# A nanobody against a LacI regulatory protein

The target was a LacI regulatory protein from Pseudomonadota.

Target sequence: MTTWLDLLSAEVKASSMQKAATRLGISRTAVSLCLSGKYGASTDRVEAKVWDVLGQVDCLALGEPISPTACRDYRERKPPLHNSVAMRHWRACQHCPNNPNCMEQRHDH

Starting nanobody, numbered sequentially along the chain: QVQLVESGGGLVQAGGSLRLSCAASGFTRDKAYTYWYRQAPGKEREWVAAIYGKLRYIEYADSVKGRFTISRDNAKNTVYLQMNSLKPEDTAVYYCYVYKKNDYWGQGTQVTVSA

Predicted structure:
């Protein structure tokens, strides 16, 4: 199972610790401390940034990975009644196994 | 094709206010984090604030919390940084930055806060 630390580690390896930090809006030291398990505060906000910026969700309707933001946008859009291809995608998203219950999100309305 | 253009910098007395703008062009797809960074002479570039496109996530560096406010006008594809209660320590070149597949930096706008 891929963790947010796996994503962060892969980004550092693919680019650099400084580039990963810049892309996430955190310090290079924070990246280093997270990867070494020595971050002295809650990592919840760093984890959220890692998922939003570096994460991927397998989109079964498109057959390719997409960002978690794109996945949420597809799931939460109004039904695209005028476009049969988009409507099929929308229906697939409503019961997608990769689409956890959106009632767990704090700001959904 | 992607361009970020900052504006709104200038000279202001301590305690004053400025509003920076970051206008984006060439972005026609997914929303992404927009960041403000700043760099004072002789110092490393420092993160200041972040906003996620739907206002779901806003965060500030401790040094500016309570004084700076980041906001977004989706119709104009523009992100703002309202800077109040400015201090000489806020003197820097301010950059907007977006990461979406690639790194995109604006050219920077100078903010100078006199004592």
């Amino acid at each position: 199972m891929t963790t947010w630390l796996d994503l962060l580690s892969a980004e550092v390896k693919a680019s650099s610790m400084q580039k990963a930090a810049t892309r996430l809006g955190i310090s290079r030291t924070a990246v280093s401390l997270c990867l070494s398990g020595k971050y002295g505060a809650s990592t919840d906000r760093v984890e959220a940034k890692v998922w939003d910026v570096l994460g991927q969700v397998d989109c079964l309707a498109l057959g390719e990975p997409i960002s978690p933001t794109a996945c949420r946008d597809y799931r939460e859009r109004k039904p695209p009644l005028h476009n049969s291809v988009a409507m099929r995608h929308w229906r697939a998203c409503q019961h997608c196994p990769n689409n956890p219950n959106c009632m767990e999100q704090r700001h959904d309305h | 094709q992607v361009q970020l253009v900052e504006s709104g910098g200038g000279l202001v007395q301590a305690g004053g206010s400025l509003r920076l703008s970051c206008a984006a062009s060439g972005f026609t797809r997914d929303k992404a984090y927009t960041y403000w960074y700043r760099q004072a002479p002789g110092k490393e570039r420092e993160w200041v604030a972040a906003i996620y496109g739907k206002l779901r996530y806003i965060e500030y560096a401790d040094s500016v919390k309570g004084r700076f406010t980041i906001s977004r006008d989706n119709a104009k594809n523009t992100v703002y940084l309202q800077m109040n209660s400015l201090k000489p320590e806020d003197t820097a070149v301010y950059y907007c930055y977006v990461y979406k597949k690639n790194d995109y930096w604006g050219q920077g706008t100078q903010v100078t806060v006199s004592a």

Nothing here was measured: every structure and every effect on binding is a computed prediction.

## The CDRs and the target's helices

The first design made the replacements Y33I in CDR1 and Y99V in CDR3 of the starting nanobody, the initial reference. Y33 had hydrogen-bonded to target D52 and rested against D52 and V53, while Y99 lay against target R23 and V53. With this variant, interaction was predicted to be disfavoured. No reliable binding arrangement emerged, perhaps because small branched side chains could not cover V53 as the rings had.

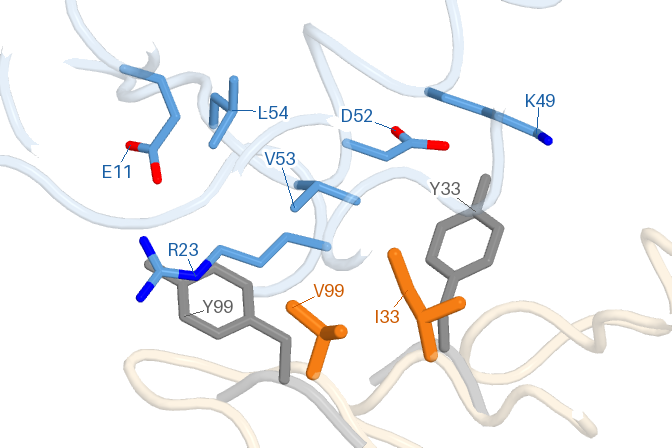
Y33I and Y99V laid onto the earlier pose near target R23, D52 and V53, with old side chains gray, new ones orange and target residues blue. These views use one predicted model apiece and draw its polar contacts as dashes; only those that persist from model to model count as bonds in the text.

The next design combined K31S in CDR1 with R56S in CDR2. K31 had no persistent partner, and R56 sat near the like charge of target R72. The pair probably improved binding, by prediction, and became the reference. Neither serine made a lasting contact, but the nanobody shifted and its Y57 came against target T69. Relief of charge repulsion was a plausible cause, though neither replacement was tested alone.

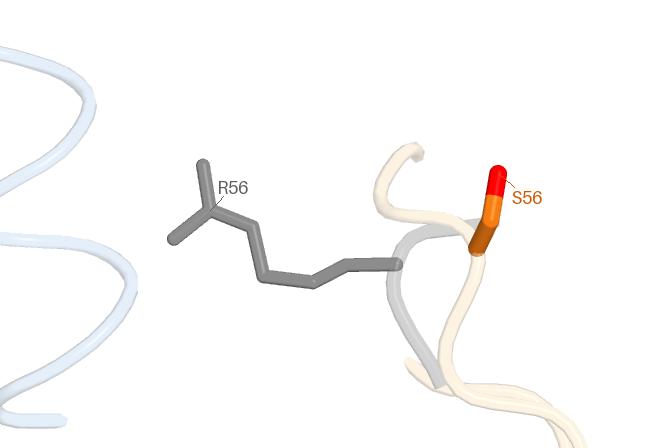
R56S, with the old binder laid onto the new pose and no target residue close enough to draw.

Y52F in CDR2 was then paired with Y97N in CDR3. In the reference, Y52 hydrogen-bonded to target S67, and Y97 leaned on target T22 and R23. Predicted affinity turned out far lower, and the complex could not be modelled dependably. Phenylalanine lacks the hydroxyl for that bond and asparagine lacks a broad ring, so either loss could have mattered.

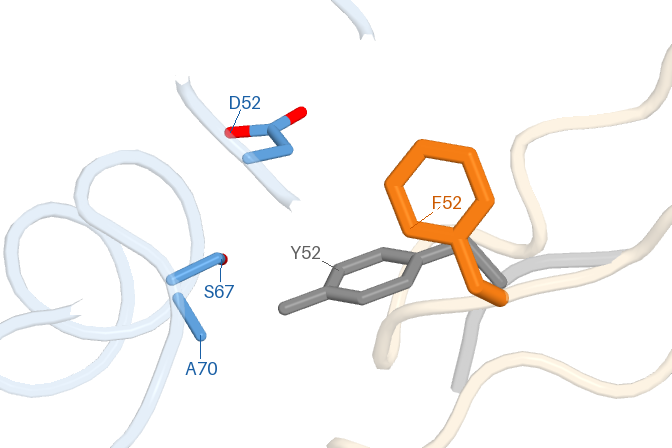
Y52F laid onto the earlier pose, with target D52, S67 and A70.

Another design joined Y52F to R29Y in CDR1, where R29 only grazed target L62 and E64. The expected effect on affinity was strongly detrimental, with no convincing placement. The missing bond to target S67 was again a suspect, as was the loss of positive charge near the acidic E64.

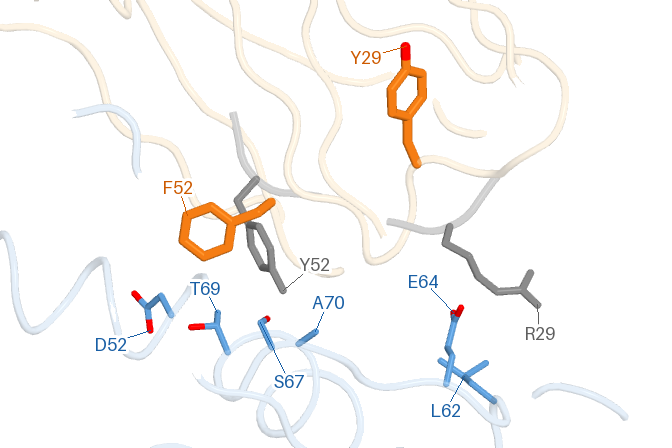
Y52F and R29Y, with target L62, E64 and S67.

R29K and Y33F altered the CDR1 residues that brushed target L62 and E64 and lay against target D52 and V53, respectively. In the prediction, interaction was heavily disfavoured and the binding mode uncertain. Charge and ring had both been preserved, so finer features, such as arginine's reach or tyrosine's hydroxyl beside D52, may have counted.

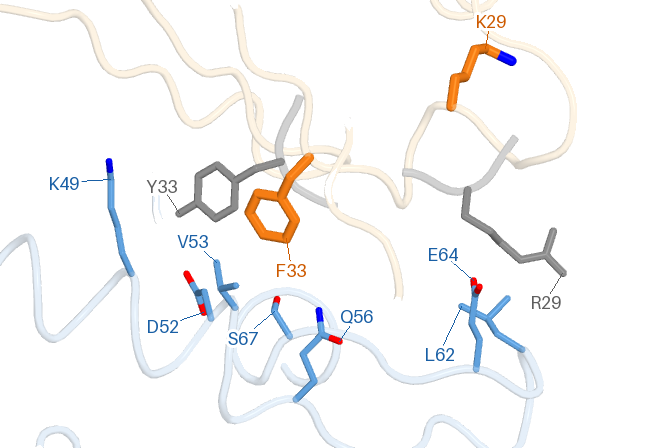
Y33F and R29K laid onto the earlier pose, with target D52, V53, L62 and E64.

S31Q and Y33Q put glutamine at a position without a regular partner and at the one covering target D52 and V53. These replacements were predicted to impair binding severely, and no trustworthy complex resulted. Glutamine can hydrogen-bond but has no flat aromatic face. Together with the isoleucine and phenylalanine designs, this suggested that position 33 might need both ring and hydroxyl.

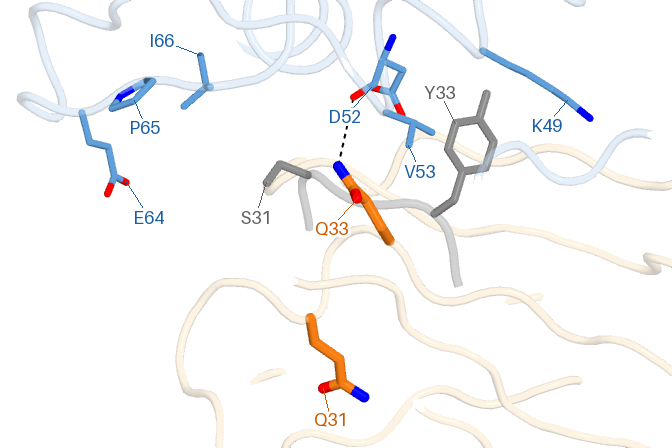
Y33Q and S31Q, with target D52, V53, P65 and I66.

Y35M in CDR1 came with K54R in CDR2. Y35 hydrogen-bonded to the backbone of target R23 and nestled against L24 and G25, whereas K54 lay near the positive target R77. Computed affinity came out much lower, without a well-defined arrangement. Methionine could not be expected to reproduce the hydroxyl's bond, and arginine retained the potential repulsion.

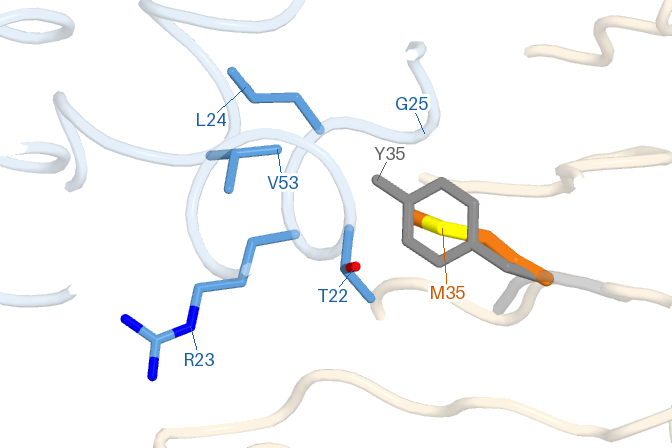
Y35M laid onto the earlier pose, with target R23, L24 and G25.

## The CDR3 tyrosines and the surrounding loops

R29Y was next combined with Y99M, changing the light touch on target L62 and E64 and the ring against target R23 and V53. The predicted effect was highly detrimental, and the nanobody's position was left unresolved. Flexible methionine may have been a poor substitute for a rigid ring, although R29Y could also have contributed.

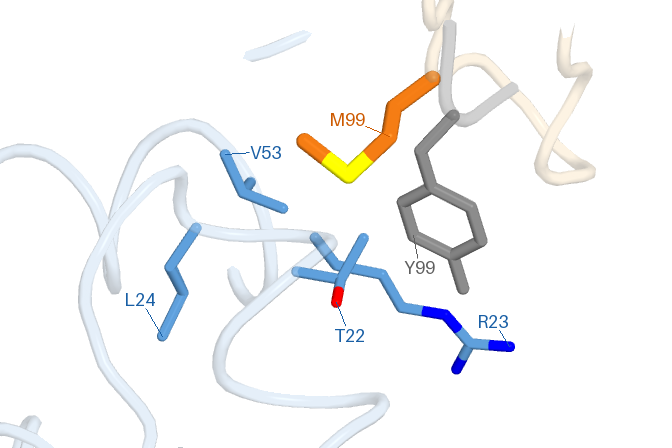
Y99M laid onto the earlier pose, with target R23, L24 and V53.

Y97L and K101N both fell in CDR3, where Y97 rested on target T22 and R23 and K101 had no stable partner. Modelled interaction was strongly disfavoured, and no credible complex formed. Leucine remained hydrophobic, but presumably lacked the flat surface that suits an arginine neighbour. The share due to losing the lysine's charge was unknown.

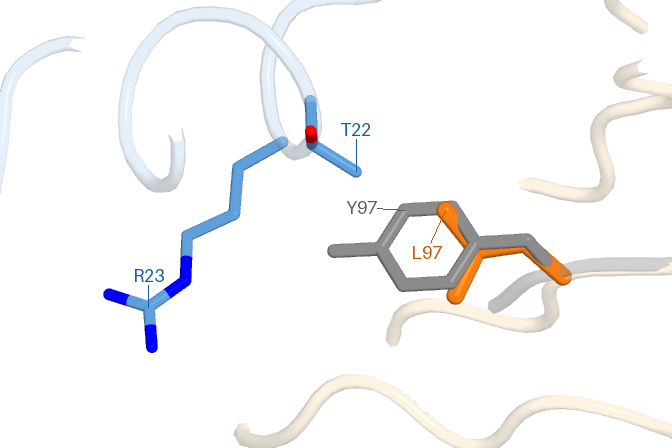
Y97L laid onto the earlier pose, with target T22 and R23.

S31T was tried with Y99M. S31 had no consistent contact, while Y99 spanned target R23 and V53. According to the prediction, the pair probably impaired binding greatly, leaving no dependable arrangement. Since Y99M had now fared badly with different companions, removal of the ring seemed the likelier cause.

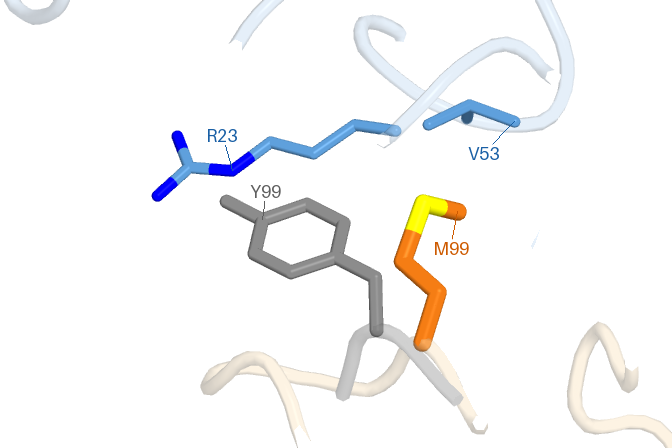
Y99M laid onto the earlier pose, with target R23 and V53.

Y52F returned alongside Y97D, altering the hydrogen-bond partner of target S67 and the ring on target T22 and R23. Predicted affinity proved far lower, and the placement was unreliable. Aspartate might in principle attract R23, but any such gain apparently did not offset the lost ring, the lost hydroxyl at position 52, or both.

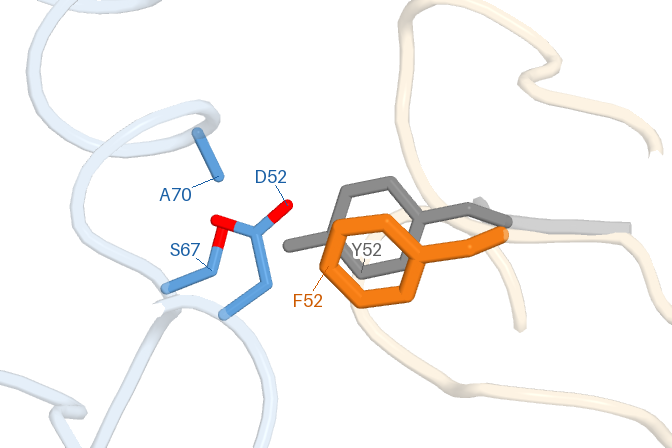
Y52F laid onto the earlier pose, with target D52, S67 and A70.

Y57L in CDR2 and Y99N replaced tyrosines lying against target T69 and against target R23 and V53, respectively. The computed effect on affinity was very detrimental, with no settled binding mode. Both positions lost aromatic surface, and polar asparagine was probably ill suited to the methyl groups of V53.

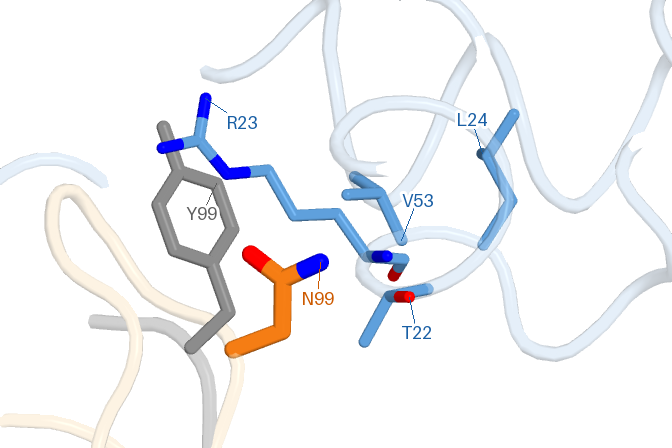
Y99N laid onto the earlier pose, with target R23, L24 and V53.

E59W in CDR2 accompanied Y99F. E59 lay against target R45 and formed salt bridges with R45 and K49, while Y99 covered target R23 and V53. Interaction was predicted to be sharply disfavoured, and the complex was poorly defined. Trading an acid for a bulky neutral ring beside basic residues could have explained this, so the design said little about the hydroxyl of Y99.

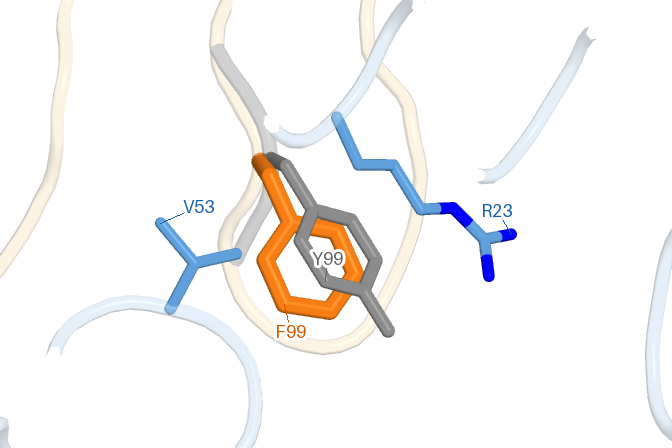
Y99F laid onto the earlier pose, with target R23 and V53.

S31L and Y57L introduced leucine where S31 had no enduring contact and where Y57 touched target T69. Binding was expected to be badly impaired, and no arrangement could be trusted. Leucine might have crowded position 31 or offered too little surface at position 57; the contacts did not distinguish these possibilities.

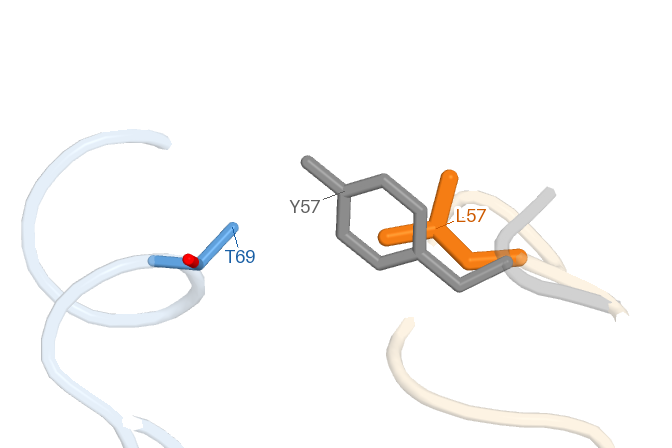
Y57L laid onto the earlier pose, with target T69.

## The loops facing the target's strands

K100R and K101R changed neighbouring lysines in CDR3. K100 formed a salt bridge with target E64, whereas K101 had no fixed partner. Predicted affinity turned out higher, and this design became the reference. R100 kept the salt bridge, pressed against target P65 and hydrogen-bonded to its backbone. R101 formed a salt bridge with target D58, hydrogen-bonded to the backbone of Q56 and also touched P65.

Elsewhere, the backbone of nanobody T28 bonded to target E64, and nanobody Y57 left target T69. Arginine's flat guanidinium group offers more hydrogen-bond donors than lysine's amine, which probably suited this mixture of acidic side chains and exposed backbone.

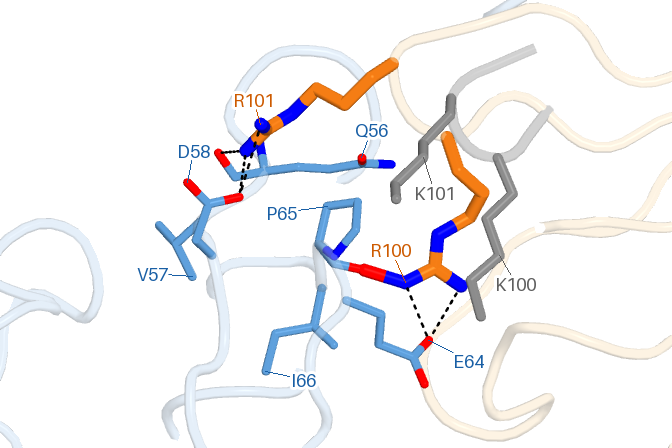
K100R and K101R, with target Q56, D58, E64 and P65.

F27L in CDR1 was paired with L55G in CDR2. F27 just skimmed target E64, and L55 had no sustained contact. The expected effect on affinity was beneficial, making this the new reference. Neither new residue engaged the target consistently. The nanobody also lost the T28 backbone bond to target E64, the close fit of R100 against target P65 and the R101 bond to target Q56. The contacts therefore did not explain the gain.

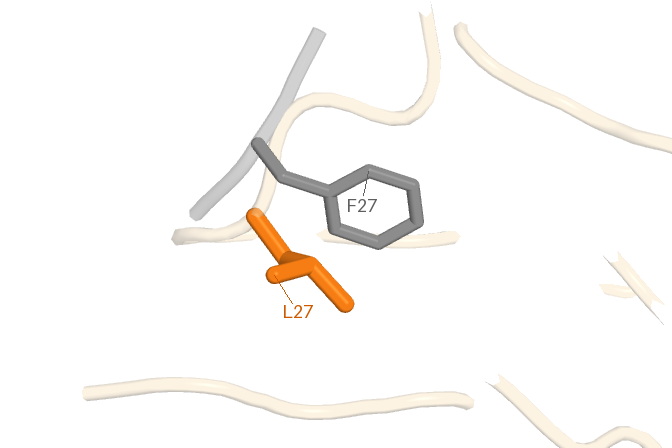
F27L, with the old binder laid onto the new pose and no target residue near enough to draw.

## The nanobody's hold on the target's basic residues

Y99H and D103E changed CDR3 residues that shared target R23: Y99 lay against it and V53, and D103 formed a salt bridge with it. Under this variant, modelled interaction was greatly disfavoured, with no reliable placement. Histidine's ring is smaller and more polar, and glutamate is longer than aspartate, so either might have disturbed the fit around R23.

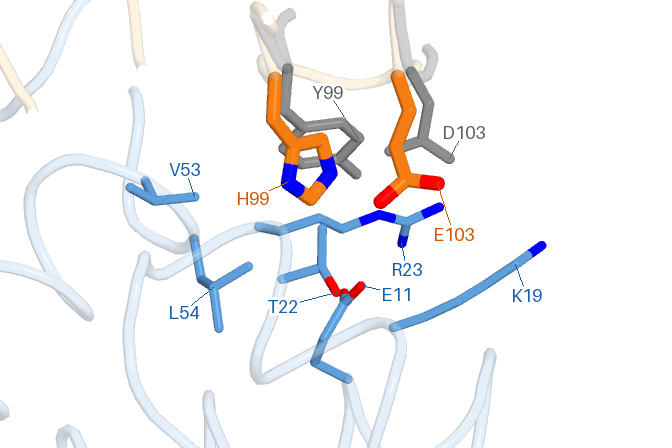
Y99H and D103E laid onto the earlier pose, with target T22, R23 and V53.

Y99L was combined with R101S. Y99 covered target R23 and V53, while R101 paired with target D58 and touched P65. The replacements were predicted to impair binding markedly, and the complex remained uncertain. Leucine lacked the ring, and serine had neither the charge nor the reach for D58, so the helical and strand contacts may have weakened together.

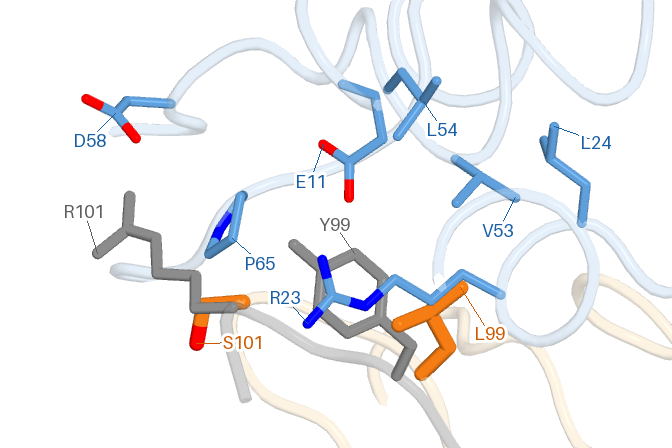
Y99L and R101S laid onto the earlier pose, with target R23, V53, D58 and P65.

E59S and D103E altered the acids forming salt bridges with target R45 and K49 and with target R23, respectively. Computed affinity turned out much lower, without a convincing binding mode. Serine removed a complementary charge, and glutamate may have misplaced one, though neither was isolated.

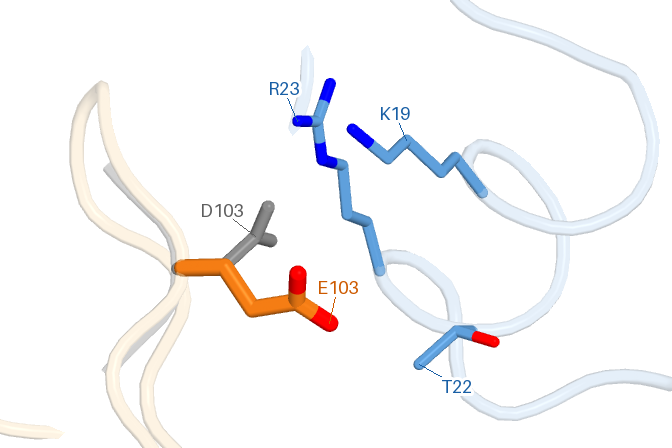
D103E laid onto the earlier pose, with target K19, T22 and R23.

## The interface as a whole

The best design carried F27L, K31S, L55G, R56S, K100R and K101R. It was predicted to bind far better than the starting nanobody, with moderate confidence in the modelled interface.

Final sequence: QVQLVESGGGLVQAGGSLRLSCAASGLTRDSAYTYWYRQAPGKEREWVAAIYGKGSYIEYADSVKGRFTISRDNAKNTVYLQMNSLKPEDTAVYYCYVYRRNDYWGQGTQVTVSA

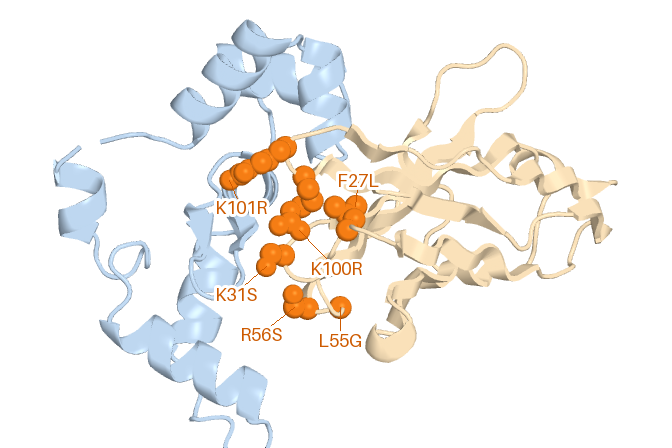
The final complex, with the target pale blue, the binder pale orange and side chains that differ from the start as orange spheres.

Because replacements always came in pairs, preferences at single positions remained inferences. The predictions favoured an aromatic surface over target T22 to G25 and V53. Nanobody Y97 and Y99 lay against target R23, Y35 and Y37 hydrogen-bonded to the backbone of that stretch, and framework W47 and W105 covered target G25 and T22. Tyrosine was also favoured at nanobody positions 33, 52 and 57, bonding to target D52, S67 and R45, respectively.

Around these rings, the predictions favoured complementary charges: nanobody E59 for target R45 and K49, D103 for target R23, and arginines at positions 100 and 101 for target E64 and D58. Serine suited nanobody position 31, where it ended up against target I66 with a backbone bond to target Q56.

The predictions argued against replacing the interface tyrosines, even conservatively, against removing or lengthening the paired acids, and, more tentatively, against changing nanobody R29 or placing a positive side chain near target R72.